# Fitting an antibody to a VRR-NUC domain-containing protein

A methionine near the start of a helix sat at the centre of this site on the target, a VRR-NUC domain-containing protein. Both chains of the binder, an antibody Fv, met its flexible, nonpolar side chain, and lysines and aspartates lay to either side.

Target sequence: MREKFIEKKLVSAVKKQGGLCPKFATPGFDGMPDRIILMPKGRIAFAELKAKGKKPRPLQLSRHRLLRNLGFKVYVIDDAMQIGGVLDDI

Starting antibody: VH: EVQLVQSGAEVKKPGESLKISCKGSGYDFTVYWIGWVRQMPGKGLEWMGIIDPDDSDTRYSPSFQGQVTISADKSITTAYLQWSSLKASDTAMYYCARNFTYYAFGYWGQGTLVTVSS VL: DIVMTQTPLSSPVTLGQPASISCRSSQSLVNGFGDTFLSWLQQRPGQPPRLLIYDATRRLSGVPDRFSGSGAGTDFTLKISRVEAEDVGVYYCMQYREFPFTFGGGTKVEIK

This is the structural model for those sequences.
Amino acid sequence: MREKFIEKKLVSAVKKQGGLCPKFATPGFDGMPDRIILMPKGRIAFAELKAKGKKPRPLQLSRHRLLRNLGFKVYVIDDAMQIGGVLDDI
Amino acid sequence: EVQLVQSGAEVKKPGESLKISCKGSGYDFTVYWIGWVRQMPGKGLEWMGIIDPDDSDTRYSPSFQGQVTISADKSITTAYLQWSSLKASDTAMYYCARNFTYYAFGYWGQGTLVTVSS
Amino acid sequence: DIVMTQTPLSSPVTLGQPASISCRSSQSLVNGFGDTFLSWLQQRPGQPPRLLIYDATRRLSGVPDRFSGSGAGTDFTLKISRVEAEDVGVYYCMQYREFPFTFGGGTKVEIK
């Protein structure tokens, strides 16, 4: 329940700020974050959406590390109140 | 520039009602949560509650549940803190705050001093 | 509720000398992905709180580099490498891992 609710809030907040937040589909490359956040002026980040208290899967952690080592920001959002602050940080 | 501007100081008697305000400007009011923090004279800080102005989803700290009402009017970008019946123990400074970064609250109003005395 | 225990209560410091403030949480402030939900706030006399440090170690833009945060999990420290007169005030740690957000009891930094 909380994951889908957080996702809807994220997509709406990104749209209000002039961005796009499509699902990030990577056939054949499992464990990538759920969504990519595309903001004005070329700002890009990845978002992993989780229900509060859910553990990360090992593959997800590996993918987050890979993306961060490449220089991309990866956010883990488990509460809707985090969303505005995430958008400020990108 | 992000600003939170609070209503002016209040002097009240026990039993009176009060509604103080926090007007946000310089940002999309419906994207960010706003909360209220109490500071009793000479004491530390305590969160009272937070609200999402987009849908009025509100969370209260347990010690403030039922003691105050937090609300927001997104059409005028304003959040409110309200008492139906003030007590002398409500004498305090009250701050509003908005989240700033990923996780932190970095934007604070100037404070509203509420004095409740007979 | 996550309890935040802050020490010392008061830290009188000679001008130009270091100050160190400790904060302990009753529960881990890290999510399973490595993010840390701890901030440090400064309240100068007569002023609203001001954010200094977030994510335990990240200094807000415009905060002097003599302020540094460290720690993870449940034990955190704010250090002021050389205390200046404008650093007088009360410092609070605050957790924002889960609501209700909670503050430490505060540490008064003063010049002796």

All structures and binding effects described here were inferred by computation, not observed in experiments. Numbering runs sequentially along each chain. Each variant was compared with the baseline, the best design up to that point.

## Around target Asp79 and Met81

Given light-chain Phe99Tyr in CDR-L3, predicted binding rose sharply. Phenylalanine had no stable partner, whereas tyrosine lay against target Asp79 and hydrogen-bonded to it. A hydroxyl suits a carboxylate, but contacts also shifted elsewhere, including lost salt bridges to target Lys9 and Asp89, so the new bond need not explain the gain. This variant became the baseline.

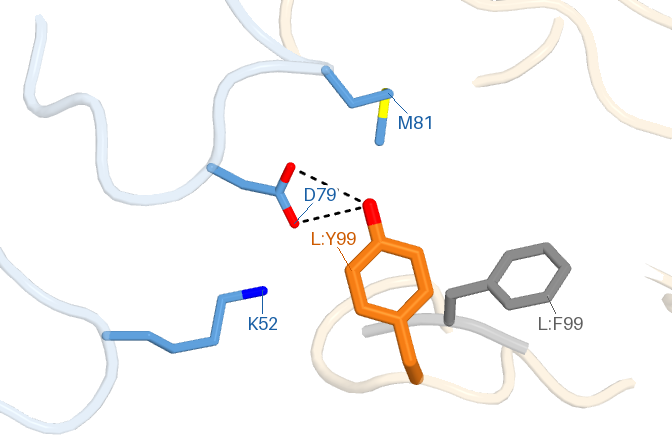
Light-chain Phe99Tyr beside target Lys52, Asp79 and Met81, with the old side chain gray, the new one orange and target residues blue. Here and below, any dashes link polar atoms that lie close in one sampled model; the text follows the consensus of the predictions, so the two can differ.

With heavy-chain Trp33Val in place in CDR-H1, modelled binding fell. The broad indole had covered target Ala80 and Met81, while valine reached only Met81. Reduced nonpolar coverage probably contributed, and tryptophan stayed.

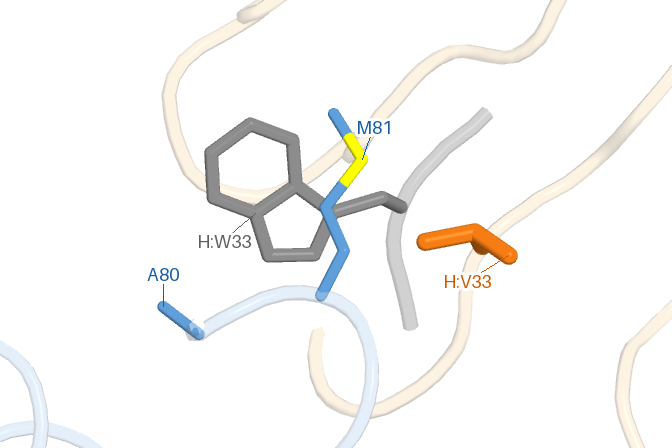
Heavy-chain Trp33Val beside target Ala80 and Met81.

After light-chain Tyr99Val, affinity was expected to stay about level. Valine gave up the contacts with target Asp79 and only grazed Met81. The hydrogen bond therefore seemed dispensable, or was offset by changes elsewhere, such as a restored salt bridge from heavy-chain Asp54 to target Lys9. The baseline kept tyrosine.

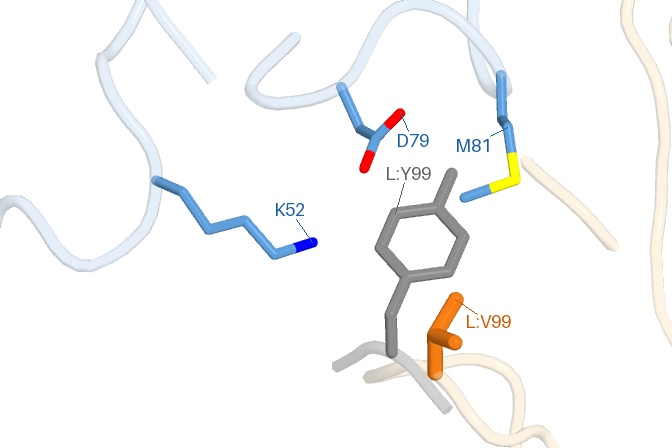
Light-chain Tyr99Val near target Lys52, Asp79 and Met81.

## The patch around target Pro56

The antibody bearing both heavy-chain Trp33Val and light-chain Phe33Tyr was predicted to bind far worse than the baseline. The tryptophan had covered target Ala80 and Met81, and the CDR-L1 phenylalanine had nestled among target Lys50, Pro56, Leu61, His64 and Val76. The variant could not be placed reliably, leaving its contacts unknown. Burying a hydroxyl may have added to the cost of losing tryptophan, but the light-chain mutation was never tested alone. Neither was kept.

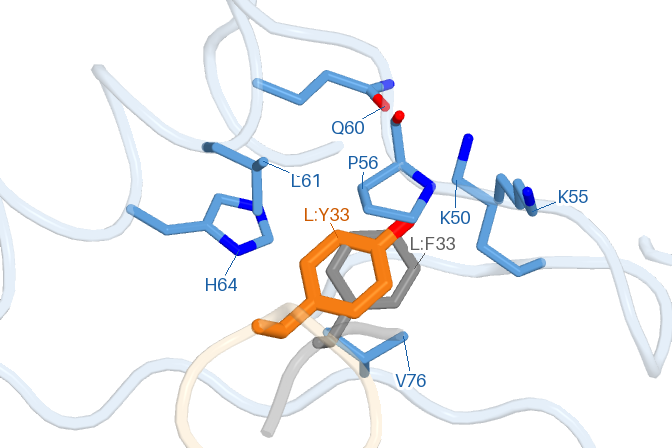
Light-chain Phe33Tyr among target residues including Lys50, Pro56, Leu61, His64 and Val76.

In silico, the light-chain Gly32Asn variant's affinity declined steeply. This CDR-L1 glycine had brushed target Pro56 and Leu61, and asparagine pressed more firmly on Pro56. A polar amide is a poor match for a proline ring, though the contacts did not explain so large a loss. Glycine stayed.

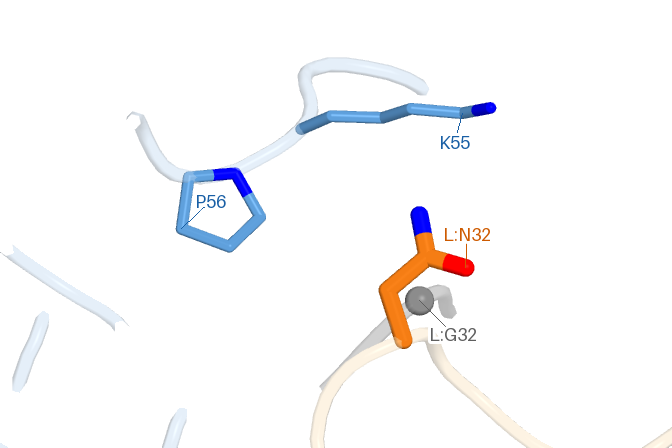
Light-chain Gly32Asn beside target Lys55 and Pro56.

## Heavy-chain loops along the target helices

Computed binding dropped sharply with heavy-chain Val31Glu in CDR-H1. Valine had rested on target Lys16, and no dependable arrangement emerged for the variant. Although glutamate can pair with lysine, this position may have needed nonpolar contact with the lysine's hydrocarbon stem. Valine was retained.

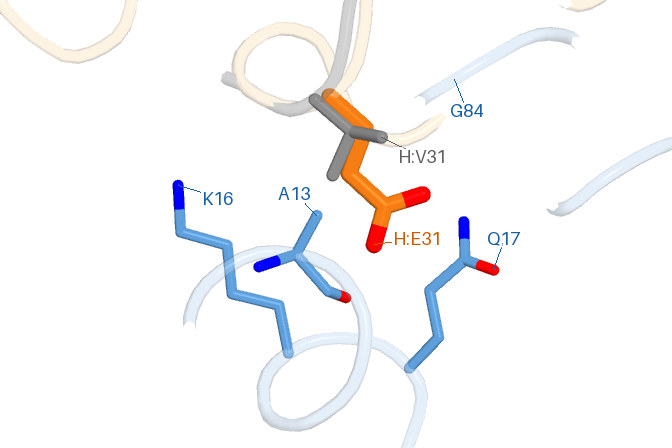
Heavy-chain Val31Glu, laid onto the earlier design's pose, near target Ala13, Lys16, Gln17 and Gly84.

With heavy-chain Asp28Ile in the same loop, predicted binding rose greatly. Aspartate had only skimmed target Lys16, whereas isoleucine lay along both Lys16 and Gln17, and heavy-chain Val31 gained contact with target Ala13. Long polar side chains offer carbon surface too, which isoleucine plausibly used. This variant became the baseline.

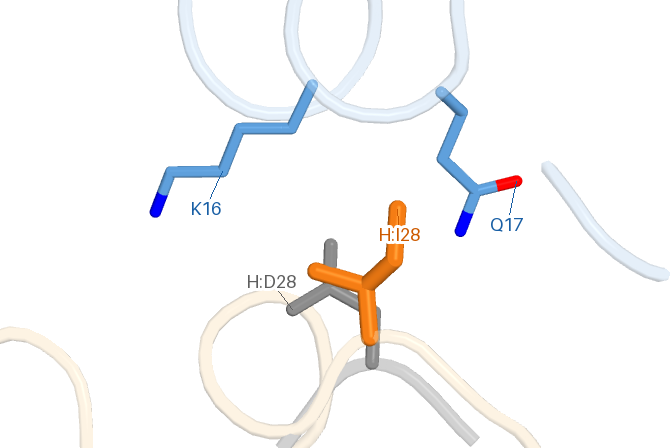
Heavy-chain Asp28Ile beside target Lys16 and Gln17.

Following heavy-chain Gly106Lys in CDR-H3, affinity was expected to decrease. Neither residue touched the target consistently, so any effect was probably indirect. Elsewhere, heavy-chain Ile28 lost its packing against target Lys16, and heavy-chain Asp54 its salt bridge to target Lys9. Glycine stayed.

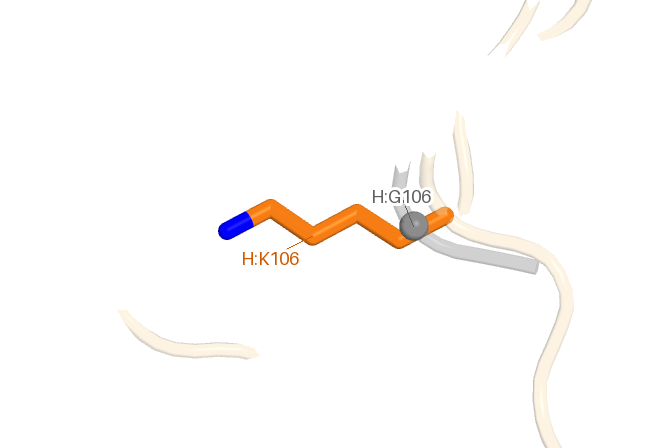
Heavy-chain Gly106Lys, with no target residue close enough to draw.

The antibody bearing heavy-chain Val31Thr was modelled as binding worse than the baseline. Valine had fitted against target Ala13, Lys16 and Gln17, while threonine made only glancing contact with these and with Gly84 and Leu87. Threonine keeps valine's branched shape but trades a methyl for a hydroxyl, so this result, like that for glutamate, suggested a nonpolar preference. Valine remained.

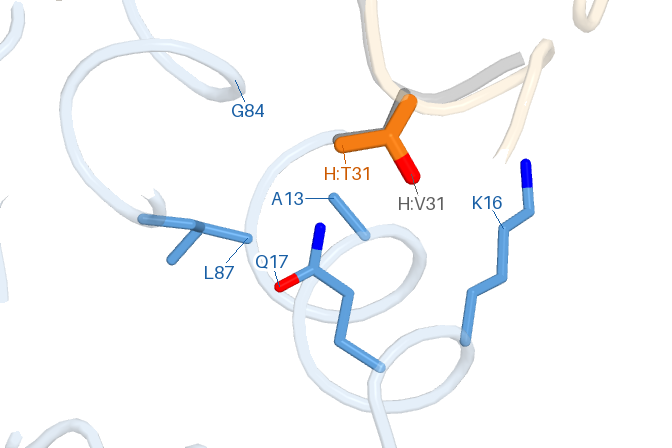
Heavy-chain Val31Thr near target Ala13, Lys16, Gln17, Gly84 and Leu87.

For heavy-chain Thr101Gly and Tyr103Gly together, computed affinity improved. In CDR-H3, threonine had hydrogen-bonded to target Asp89, and tyrosine had covered target Met81, Gln82 and Val86. Afterwards, heavy-chain Gly103 scarcely reached Met81, but heavy-chain Gly101 formed backbone-to-backbone hydrogen bonds with target Gly85 and Val86. Between them, heavy-chain Tyr102 gained packing against target Val76 and a hydrogen bond to its backbone. Shedding side chains may have let the loop settle closer, although neither mutation could be credited alone. Both entered the baseline.

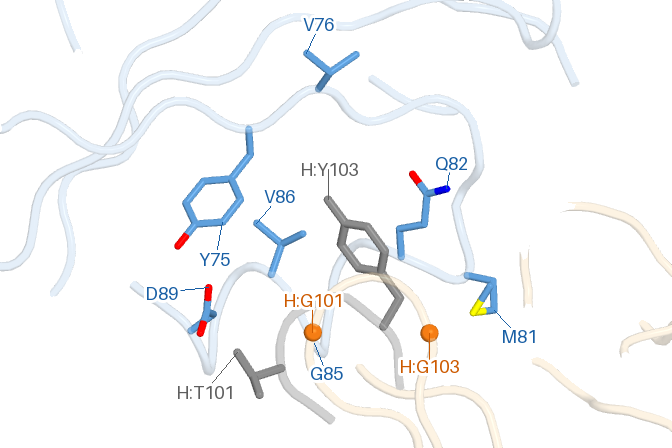
Heavy-chain Thr101Gly and Tyr103Gly near target Tyr75, Val76, Met81, Gln82, Gly85, Val86 and Asp89.

## From target Met81 to the rim

Given heavy-chain Ile50Met in CDR-H2, predicted binding stayed about level. Methionine turned a marginal contact with target Met81 into firm packing, but heavy-chain Trp33 lost its contact with target Ala80. The changes may have cancelled, and isoleucine stayed.

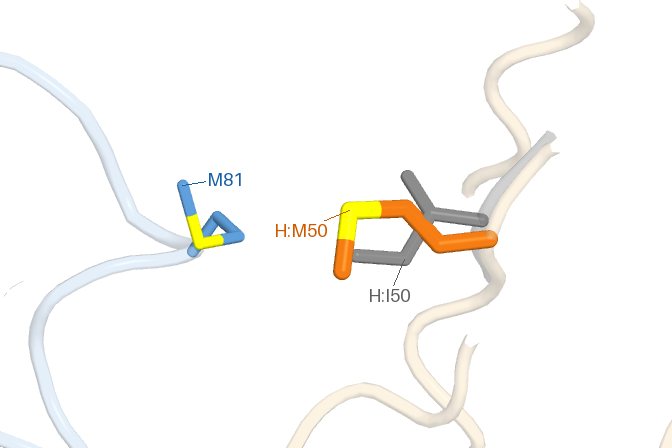
Heavy-chain Ile50Met beside target Met81.

With heavy-chain Tyr107Trp in CDR-H3, modelled binding held roughly steady. Either ring only grazed target Asp88, so the larger one apparently found no useful extra surface. Tyrosine was kept.

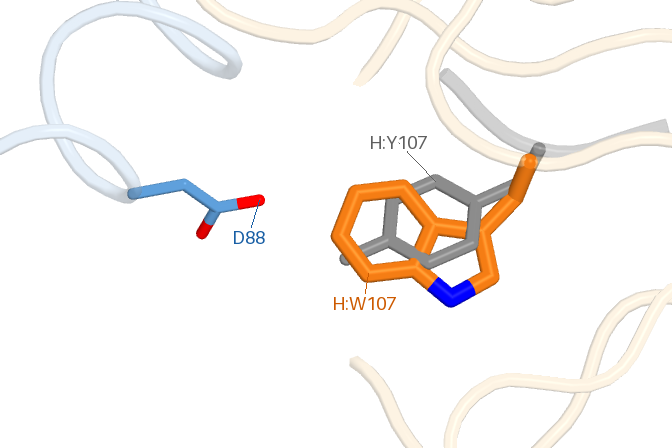
Heavy-chain Tyr107Trp near target Asp88.

After light-chain Asn31Asp and Gly32Leu in CDR-L1, affinity was expected to change little. Aspartate lost asparagine's faint contacts with target Val76 and Asp78. Leucine leaned on target Lys55 and Pro56, where glycine had merely brushed Pro56 and Leu61, while light-chain Phe33 lost contact with target Glu48 and Leu61. Since leucine was tolerated in this pair, bulk alone seemed unlikely to explain the Gly32Asn result. Neither mutation was adopted.

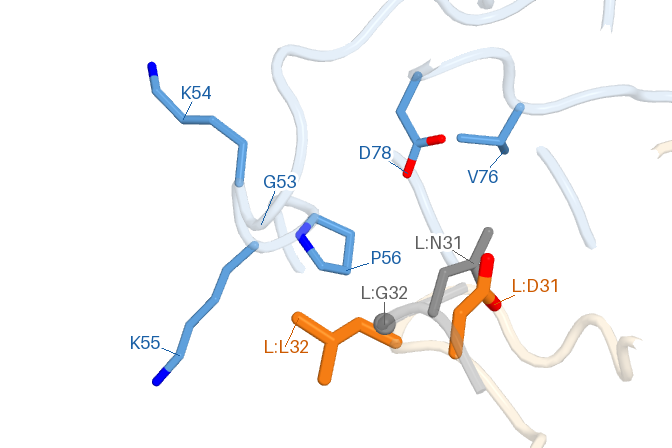
Light-chain Asn31Asp and Gly32Leu near target residues including Lys55, Pro56, Val76 and Asp78.

## Around target Asp88

The antibody bearing heavy-chain Tyr32His in CDR-H1 was predicted to bind about as well as the baseline. Both rings lay against target Gly84 and Asp88 and hydrogen-bonded to Asp88. Histidine exchanged a bond to target Gln17 for one to the Gly84 backbone, suggesting that either polar aromatic could serve. Tyrosine stayed.

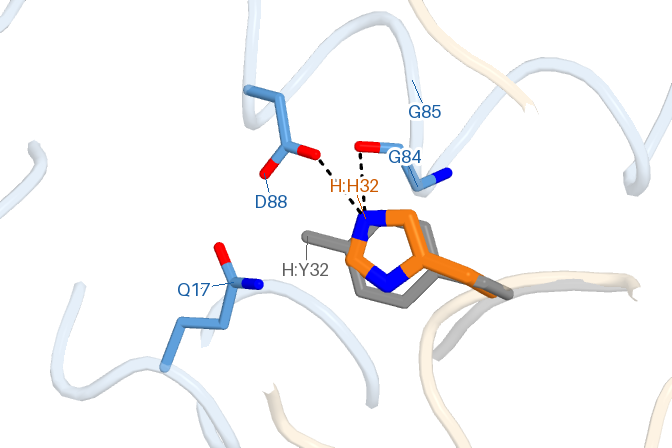
Heavy-chain Tyr32His beside target Gln17, Gly84, Gly85 and Asp88.

In silico, the heavy-chain Arg98His variant's affinity declined. This CDR-H3 arginine had formed a salt bridge with target Asp88, whereas histidine, shorter and mostly neutral, made no lasting contact. Heavy-chain Gly101 also lost its backbone bond to target Gly85, so the charge pair may have helped seat the loop. Arginine was retained.

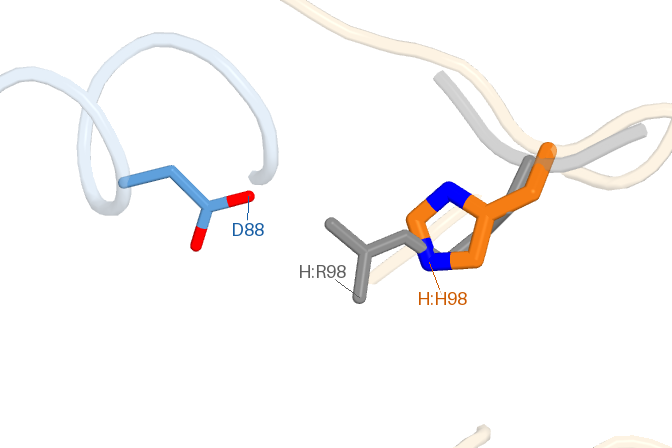
Heavy-chain Arg98His near target Asp88.

## The whole interface

The best design combined light-chain Phe99Tyr with heavy-chain Asp28Ile, Thr101Gly and Tyr103Gly. It was predicted to bind far better than the start, with a confidently modelled interface.

Final antibody: VH: EVQLVQSGAEVKKPGESLKISCKGSGYIFTVYWIGWVRQMPGKGLEWMGIIDPDDSDTRYSPSFQGQVTISADKSITTAYLQWSSLKASDTAMYYCARNFGYGAFGYWGQGTLVTVSS VL: DIVMTQTPLSSPVTLGQPASISCRSSQSLVNGFGDTFLSWLQQRPGQPPRLLIYDATRRLSGVPDRFSGSGAGTDFTLKISRVEAEDVGVYYCMQYREYPFTFGGGTKVEIK

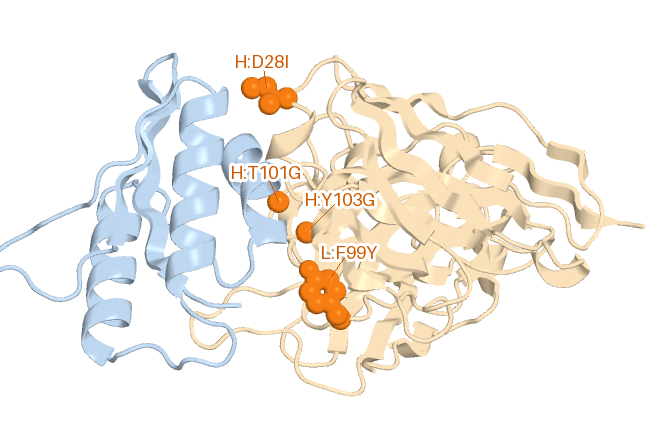
The final complex, with the target pale blue, the binder pale orange and side chains that differ from the start as orange spheres.

The predictions favored nonpolar side chains at heavy-chain positions 28 and 31, along target Ala13, Lys16 and Gln17, and a broad ring at heavy-chain 33 over target Ala80 and Met81. In CDR-H3, they favored Arg98 opposite target Asp88, and paired glycines around Tyr102 that allowed backbone bonding to the target helix. Light-chain Phe33 covered the target's Pro56 patch, and heavy-chain Asp52, Asp54 and Asp55 paired with target Lys9, though none of these was varied alone. Light-chain 99 accepted tyrosine or valine, and heavy-chain 32 tyrosine or histidine.

The predictions argued against glutamate or threonine at heavy-chain 31, valine at heavy-chain 33, histidine at heavy-chain 98 and lysine at heavy-chain 106, as well as asparagine at light-chain 32 and phenylalanine at light-chain 99. Overall, they favored close nonpolar packing, even beside charged residues, with the salt bridge to target Asp88 preserved.